# A Minibinder Against Acyl Carrier Protein

The serine of the Asp-Ser-Leu motif is the signature residue of bacterial acyl carrier protein, the attachment point for its phosphopantetheine arm. Here an 81-residue minibinder is set against the helix that begins at this serine. Nothing is measured in a laboratory: every structure and every effect is a computed prediction.

Target: MGTEILAIRVKRVISEVLGVPEYEVTDEAIFVEDLGADSLDIVELVMALEEEFDHDVPENSLADLRTVGDVVNYLTSHKDSL

Starting binder: SHFRPYLIIAKDIRADVRIVGDQVLLRMVTESIRTLEVLIDKEAKGEMTKEEIRNHQREQLRILKEVNAKAQIGLAELANN

Backbone model:
Amino acid sequence: MGTEILAIRVKRVISEVLGVPEYEVTDEAIFVEDLGADSLDIVELVMALEEEFDHDVPENSLADLRTVGDVVNYLTSHKDSL
Amino acid sequence: SHFRPYLIIAKDIRADVRIVGDQVLLRMVTESIRTLEVLIDKEAKGEMTKEEIRNHQREQLRILKEVNAKAQIGLAELANN
Repeated sequence: MGTEILAIRVKRVISEVLGVPEYEVTDEAIFVEDLGADSLDIVELVMALEEEFDHDVPENSLADLRTVGDVVNYLTSHKDSL
Repeated sequence: SHFRPYLIIAKDIRADVRIVGDQVLLRMVTESIRTLEVLIDKEAKGEMTKEEIRNHQREQLRILKEVNAKAQIGLAELANN
């Protein structure tokens, strides 16, 4: 899966889960500060991403995923295991 | 664990519910915590399929969203008195 298609899919899941327009879901957008996500939104998002990509996100990786770009980069680096 | 982040959040919600003093919400979140502890144990033992894990995550998320929403209303009401 190409990185550009993966980023599009990630951003659509984020838009759907957080209820924000796709144009707000930029790589630099911070889930909490910019997109208004609370702790429940983050766990819901993680669940949705794990289902979309059939890939487990380890609990200890969650702290490193602050921005949309962090998620795209994480999934890109693990795409061969998908 | 797919459930430990939910358990952490549930305990934070329970603290808010204790401040609000709503006994129905306290029973709901306490039961959710107990359920999550069982699920963590079952998952560690390999006793659940991925589909079962997802179904339990959805159910617990729904419960915690409801309790949290009501707890936040209660906290706001206390702040206004």

From the binder's first helix, Ile9 meets target Ser39, Leu40 and Val43, while Tyr6 leans on target Val43. From its third helix, Lys50, Arg54, Arg58 and Lys65 form salt bridges with target Asp54, Glu50, Glu51 and Glu44, respectively. Every swap is made in the binder, and each trial is compared with the parent, the best design so far.

## Trial 1: Pro5Leu, Arg54Asn and Leu61Phe

Pro5Leu, Arg54Asn and Leu61Phe together produce much looser predicted binding than the parent shows. The old residues touch target Glu59, Glu50 and Glu44, respectively, and asparagine lacks the charge to replace arginine's salt bridge. The variant cannot be placed reliably on the target, so no single swap can be blamed.

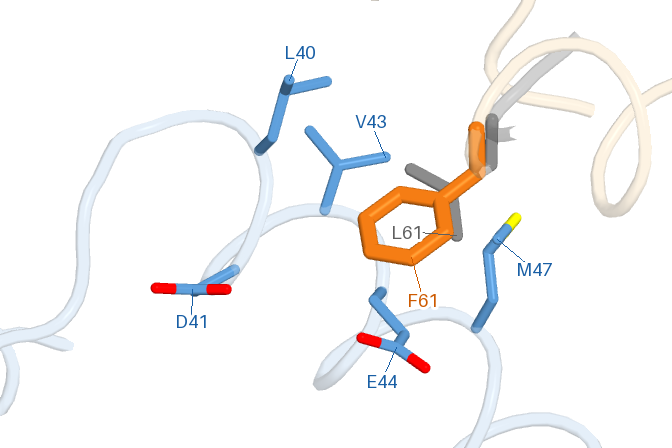
Leu61Phe, with the old side chain gray, the new one orange, and target residues including Leu40, Glu44 and Met47 blue. These views use one predicted model apiece and draw its polar contacts as dashes; the discussion ignores those that don't recur across predictions.

## Trial 2: Ile9Met

For the Ile9Met variant, predicted binding deteriorates sharply. Isoleucine nestles against target Ser39, Leu40 and Val43, whereas methionine yields no dependable arrangement of the complex. Both are hydrophobic, which suggests that isoleucine's compact, branched shape matters. The parent stands.

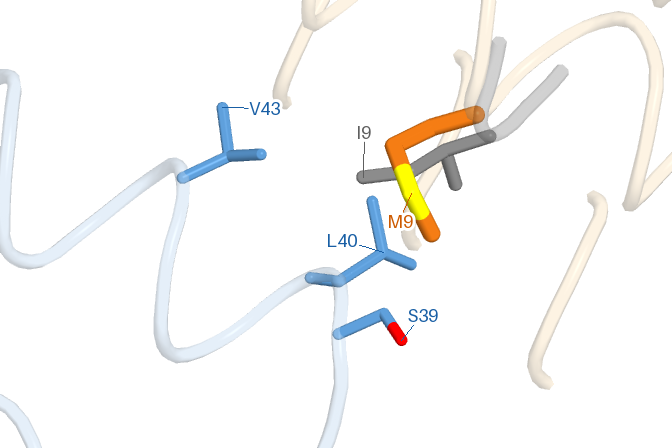
Ile9Met beside target Ser39, Leu40 and Val43.

## Trial 3: Arg58Met

The swap here is Arg58Met, and modelled binding holds. Methionine keeps the contact with target Met47 but gives up the salt bridge to target Glu51. Binder Arg54 switches from target Glu50 to Glu51, which may compensate. The swap is not carried forward.

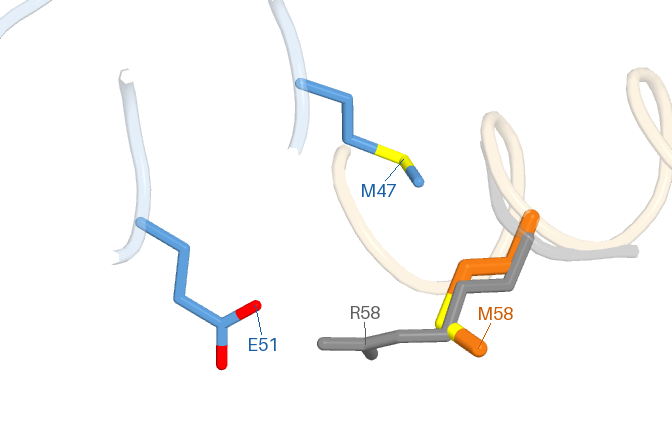
Arg58Met beside target Met47 and Glu51.

## Trial 4: Arg58Lys and Leu61Trp

The expected effect of Arg58Lys with Leu61Trp on affinity is detrimental. Where leucine meets target Glu44, tryptophan also reaches target Val17 and Leu40 and hydrogen-bonds to target Asp41. The new lysine only grazes target Glu44. The binder shifts, losing the salt bridges from its positions 54, 58 and 65, perhaps to accommodate the larger ring. Neither swap is kept.

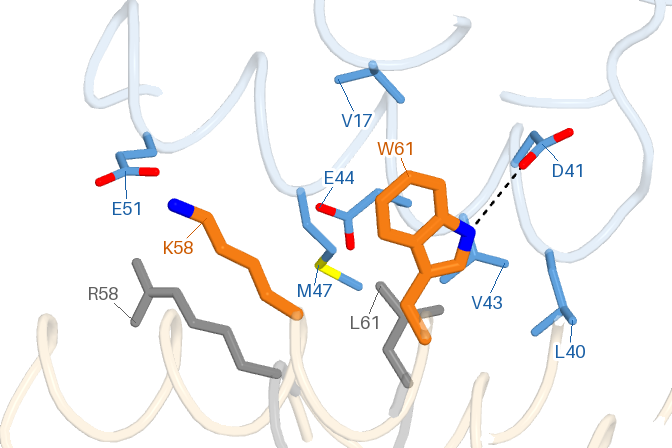
Leu61Trp and Arg58Lys among target residues including Val17, Leu40, Asp41, Glu44 and Glu51.

## Trial 5: Tyr6Phe and Ile13Phe

With Tyr6Phe and Ile13Phe applied, predicted binding is enhanced. Without the hydroxyl, binder Phe6 rests on target Met47 as well as Val43. Binder Phe13 settles against target Leu40, which isoleucine scarcely reaches. Binder Leu64 joins it there, although Arg58 eases off target Met47. Fuller cover of the nonpolar surface plausibly explains the gain, and both swaps enter the parent.

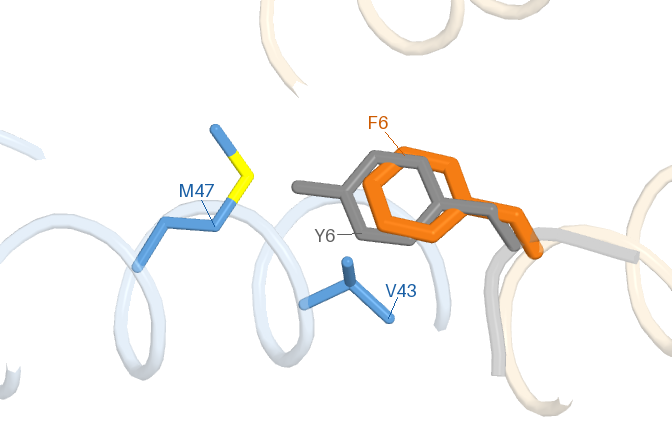
Tyr6Phe beside target Val43 and Met47.

## Trial 6: Phe13Tyr and Asn68Ala

The variant with Phe13Tyr and Asn68Ala is predicted to preserve affinity. Tyrosine keeps little of phenylalanine's contact with target Leu40, and alanine drops a faint contact with target Asp38. The backbone of binder Ser1 gains a hydrogen bond to target Glu59. Neither weakened contact seems essential, and the parent remains.

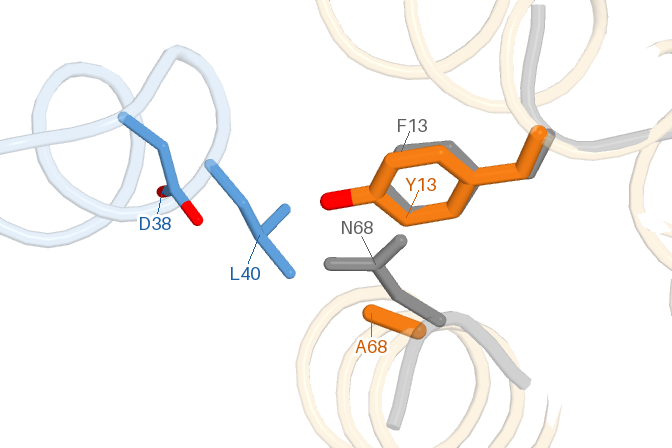
Phe13Tyr and Asn68Ala beside target Asp38 and Leu40.

## Trial 7: His2Leu, Phe13Ile and Asp41Glu

Compared with the parent, His2Leu, Phe13Ile and Asp41Glu produce tighter predicted binding. Histidine merely skims target Glu50 and Asp56, while leucine sits among target Val43, Val46, Met47 and Leu62. The restored Ile13 hardly meets target Leu40, and binder position 41 has no lasting contact in either form. Elsewhere, binder Phe6 reaches target Leu40, and binder Arg54 pairs with target Asp54.

Filling the hydrophobic patch is the likeliest source of the gain, though the trial does not isolate it. All three swaps are carried forward.

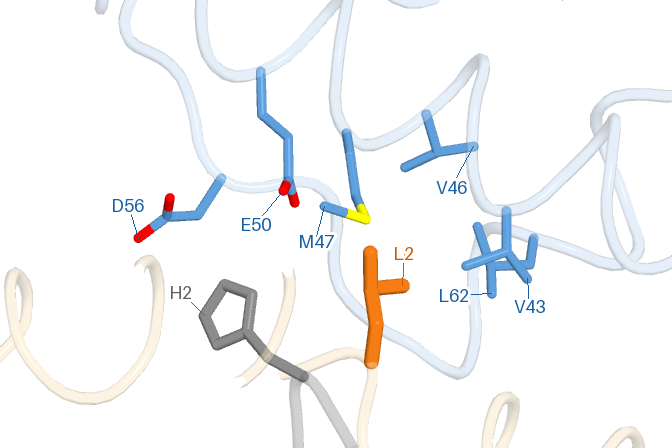
His2Leu among target Val43, Val46, Met47, Glu50, Asp56 and Leu62.

## Trial 8: Lys65Thr

For the Lys65Thr variant, binding is expected to deteriorate greatly. Lysine lays its hydrocarbon stem along target Leu40 and Glu44 and pairs its charge with that glutamate. Short, neutral threonine only brushes target Leu40. Binder Leu2 also loses target Val43, Val46 and Met47, so the disturbance appears to spread. The parent keeps lysine.

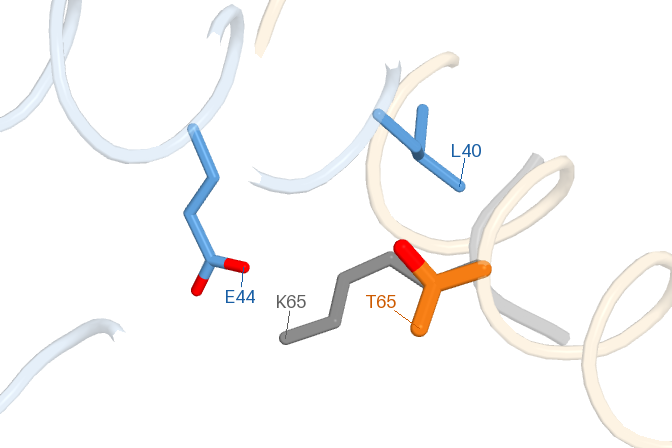
Lys65Thr beside target Leu40 and Glu44.

## Trial 9: Leu2Asp

In the case of Leu2Asp, modelled binding worsens severely. Aspartate holds none of leucine's contacts with target Val43, Val46, Met47 and Leu62, and binder Arg4, Pro5 and Phe6 lose contacts too. A carboxylate is costly to bury and is probably repelled by the target's nearby acids. The swap is discarded.

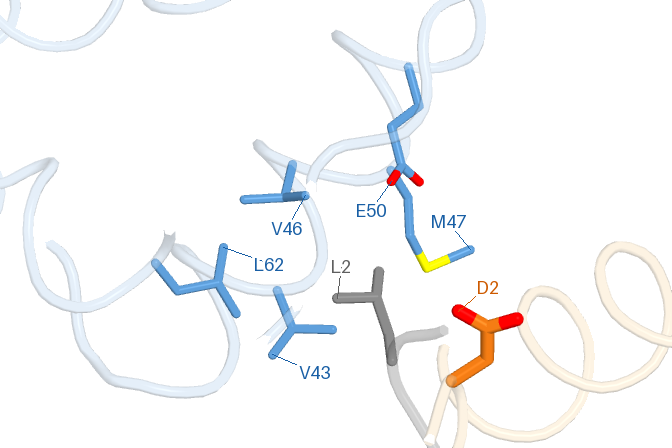
Leu2Asp among target Val43, Val46, Met47, Glu50 and Leu62.

## Trial 10: Gln57Met and Lys65Ile

The computed effect of Gln57Met with Lys65Ile on affinity is unfavorable. Methionine lies against target Met47, as glutamine does. Isoleucine retains target Leu40 but loses both packing and charge pairing with target Glu44, the more likely cause of the decline. The parent is unchanged.

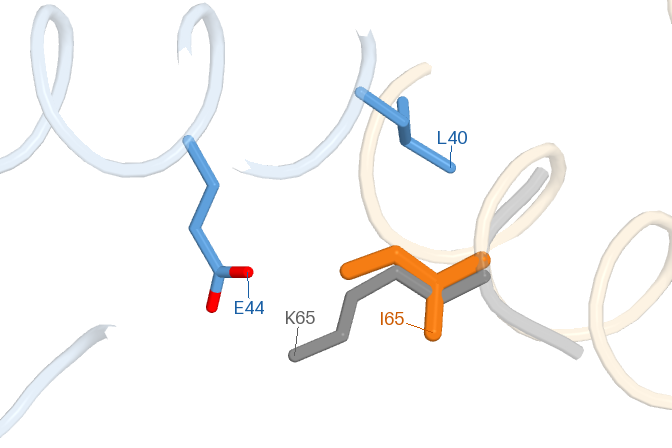
Lys65Ile beside target Leu40 and Glu44.

## Trial 11: Ile13Arg

With Ile13Arg applied, predicted binding is greatly reduced. A glancing contact with target Leu40 becomes an equally faint one with target Ser39. Binder Pro5 leaves target Leu62, and binder Arg54 loses its bridge to target Asp54. These modest changes do not readily explain so large a loss. Isoleucine stays.

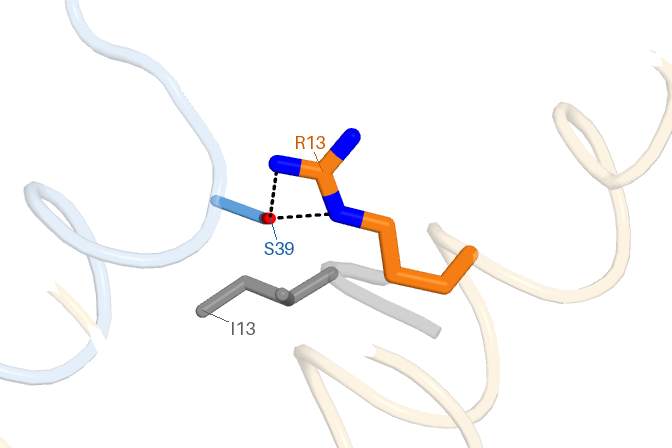
Ile13Arg near target Ser39, with the old binder laid onto the new pose.

## Trial 12: Arg58Lys

The Arg58Lys variant is predicted to lower affinity strongly. In this parent, arginine only skirts target Met47 and Glu51. Lysine forms a salt bridge with that glutamate, and binder Arg54 gains one with target Glu50, but binder Leu2 loses target Val43, Val46 and Met47. The new ion pairs apparently cannot repay the lost hydrophobic contact, and the swap is dropped.

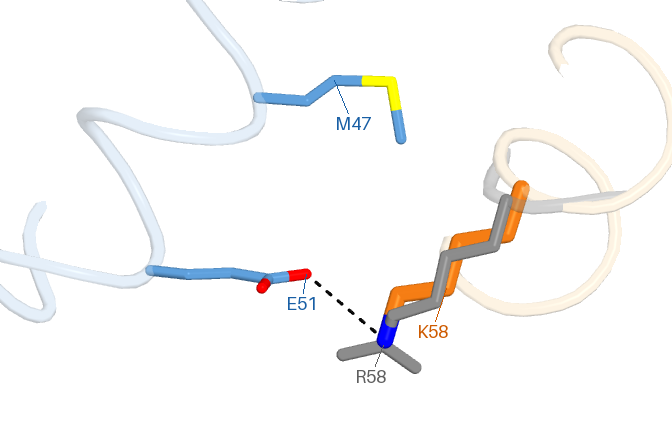
Arg58Lys beside target Met47 and Glu51.

## Trial 13: Phe3Leu

Relative to the parent, Phe3Leu produces tighter modelled binding. Neither side chain touches the target consistently, and the bridge from binder Arg54 to target Asp54 disappears, so the contacts do not explain the gain. An indirect effect on neighboring binder Leu2 is conceivable. This variant becomes the parent.

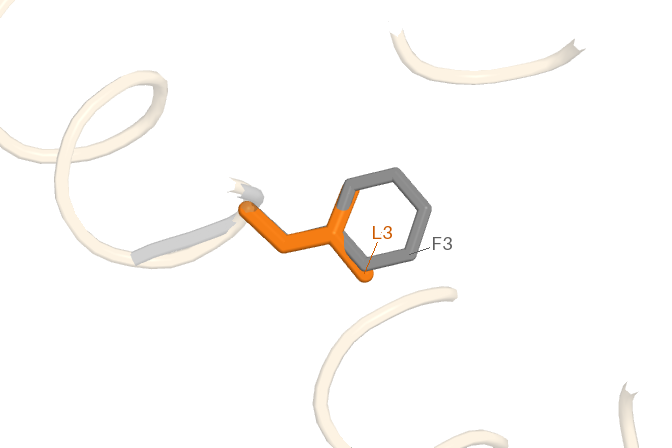
Phe3Leu, with no target residue close enough to be drawn.

## Trial 14: Lys65Phe

For the Lys65Phe variant, computed binding deteriorates. The ring keeps lysine's contact with target Leu40 but abandons target Glu44. Threonine, isoleucine and phenylalanine all forfeit this salt bridge, suggesting that the position needs positive charge as well as nonpolar reach. Lysine is retained.

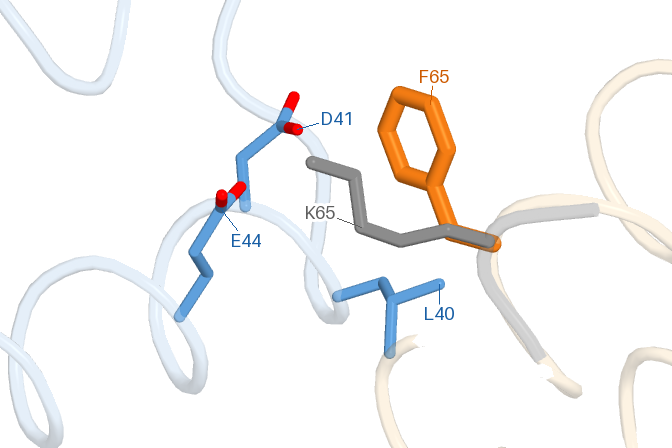
Lys65Phe beside target Leu40, Asp41 and Glu44.

## Trial 15: Ile9Gln and Arg58Met

Here the swaps are Ile9Gln and Arg58Met, and predicted binding worsens steeply. Glutamine stays against target Ser39 and Leu40 but loses Val43, while methionine firms up the contact with target Met47. Since Arg58Met alone is neutral in an earlier parent, suspicion falls on the polar glutamine. Both swaps are set aside.

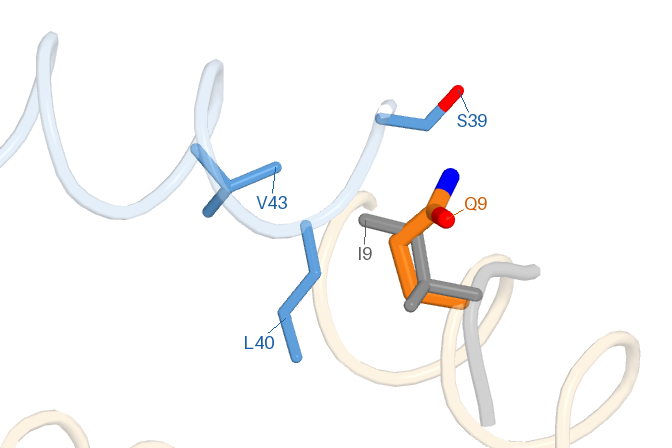
Ile9Gln beside target Ser39, Leu40 and Val43.

## Trial 16: Leu2Phe and Ile9Ser

The expected effect of Leu2Phe with Ile9Ser on affinity is highly detrimental. Phenylalanine keeps leucine's partners and adds target Glu50 and Glu59. Serine hydrogen-bonds to target Ser39 and the Leu40 backbone but no longer reaches Val43, and binder Phe6 loses target Leu40. The hydrogen bonds may be poor payment for isoleucine's nonpolar bulk, though the larger ring could also contribute. The parent stands.

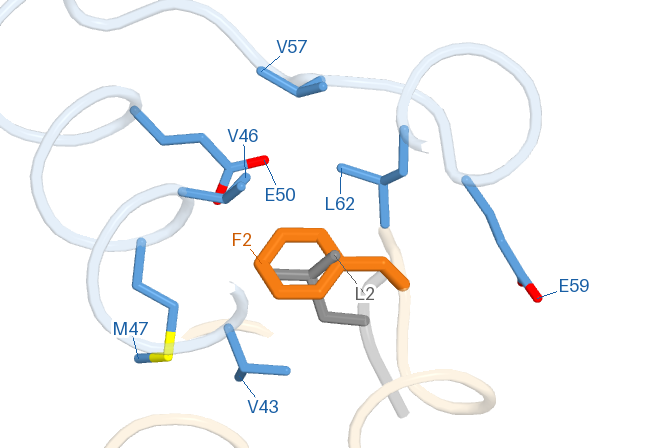
Leu2Phe among target residues including Val43, Val46, Met47, Glu50, Glu59 and Leu62.

## Trial 17: Arg58Lys

With Arg58Lys applied to the present parent, predicted binding is maintained. Lysine turns arginine's marginal contacts into packing against target Met47 and a salt bridge with target Glu51, and this time binder Leu2 keeps its partners. The parent differs from that of trial 12 only by Phe3Leu, so the cost of a swap seems to depend on its background. Arginine stays.

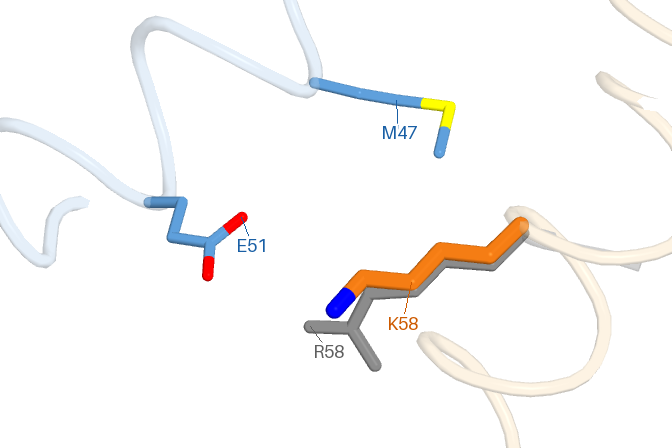
Arg58Lys next to target Met47 and Glu51.

## The resulting design

The best design comes from trial 13 and is predicted to bind far better than the start. It carries His2Leu, Phe3Leu, Tyr6Phe and Asp41Glu, with position 13 back at isoleucine.

Final binder: SLLRPFLIIAKDIRADVRIVGDQVLLRMVTESIRTLEVLIEKEAKGEMTKEEIRNHQREQLRILKEVNAKAQIGLAELANN

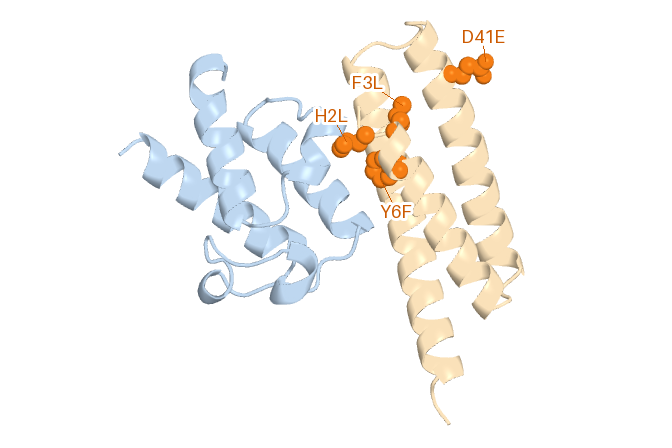
The whole final complex, with the target pale blue, the binder pale orange and the side chains that differ from the start as orange spheres.

## What the target wants

The predictions favor a binder that covers the hydrophobic strip of target Leu40, Val43, Val46, Met47 and Leu62 and answers the flanking acids with positive charge. On the binder, that means leucine at position 2, phenylalanine at 6 and branched isoleucine at 9, all converging on target Val43, together with lysine at 65 to span target Leu40 and Glu44.

Binder Pro5, Gln57, Leu61 and Leu64 extend the cover. At the rim, binder Lys50 and Arg54 pair with target Asp56, although their partners vary between designs. Leucine is favored over phenylalanine at binder position 3 despite making no steady contact.

The predictions argue against aspartate at binder position 2, arginine at 13, uncharged residues at 65 and methionine at 9. Polar residues at 9 and aromatic rings at 61 also look unfavorable, though they appear only alongside other swaps. Position 58 tolerates change in some backgrounds but shows no gain. Extra salt bridges and hydrogen bonds are not favored when they come at the expense of packing around target Val43.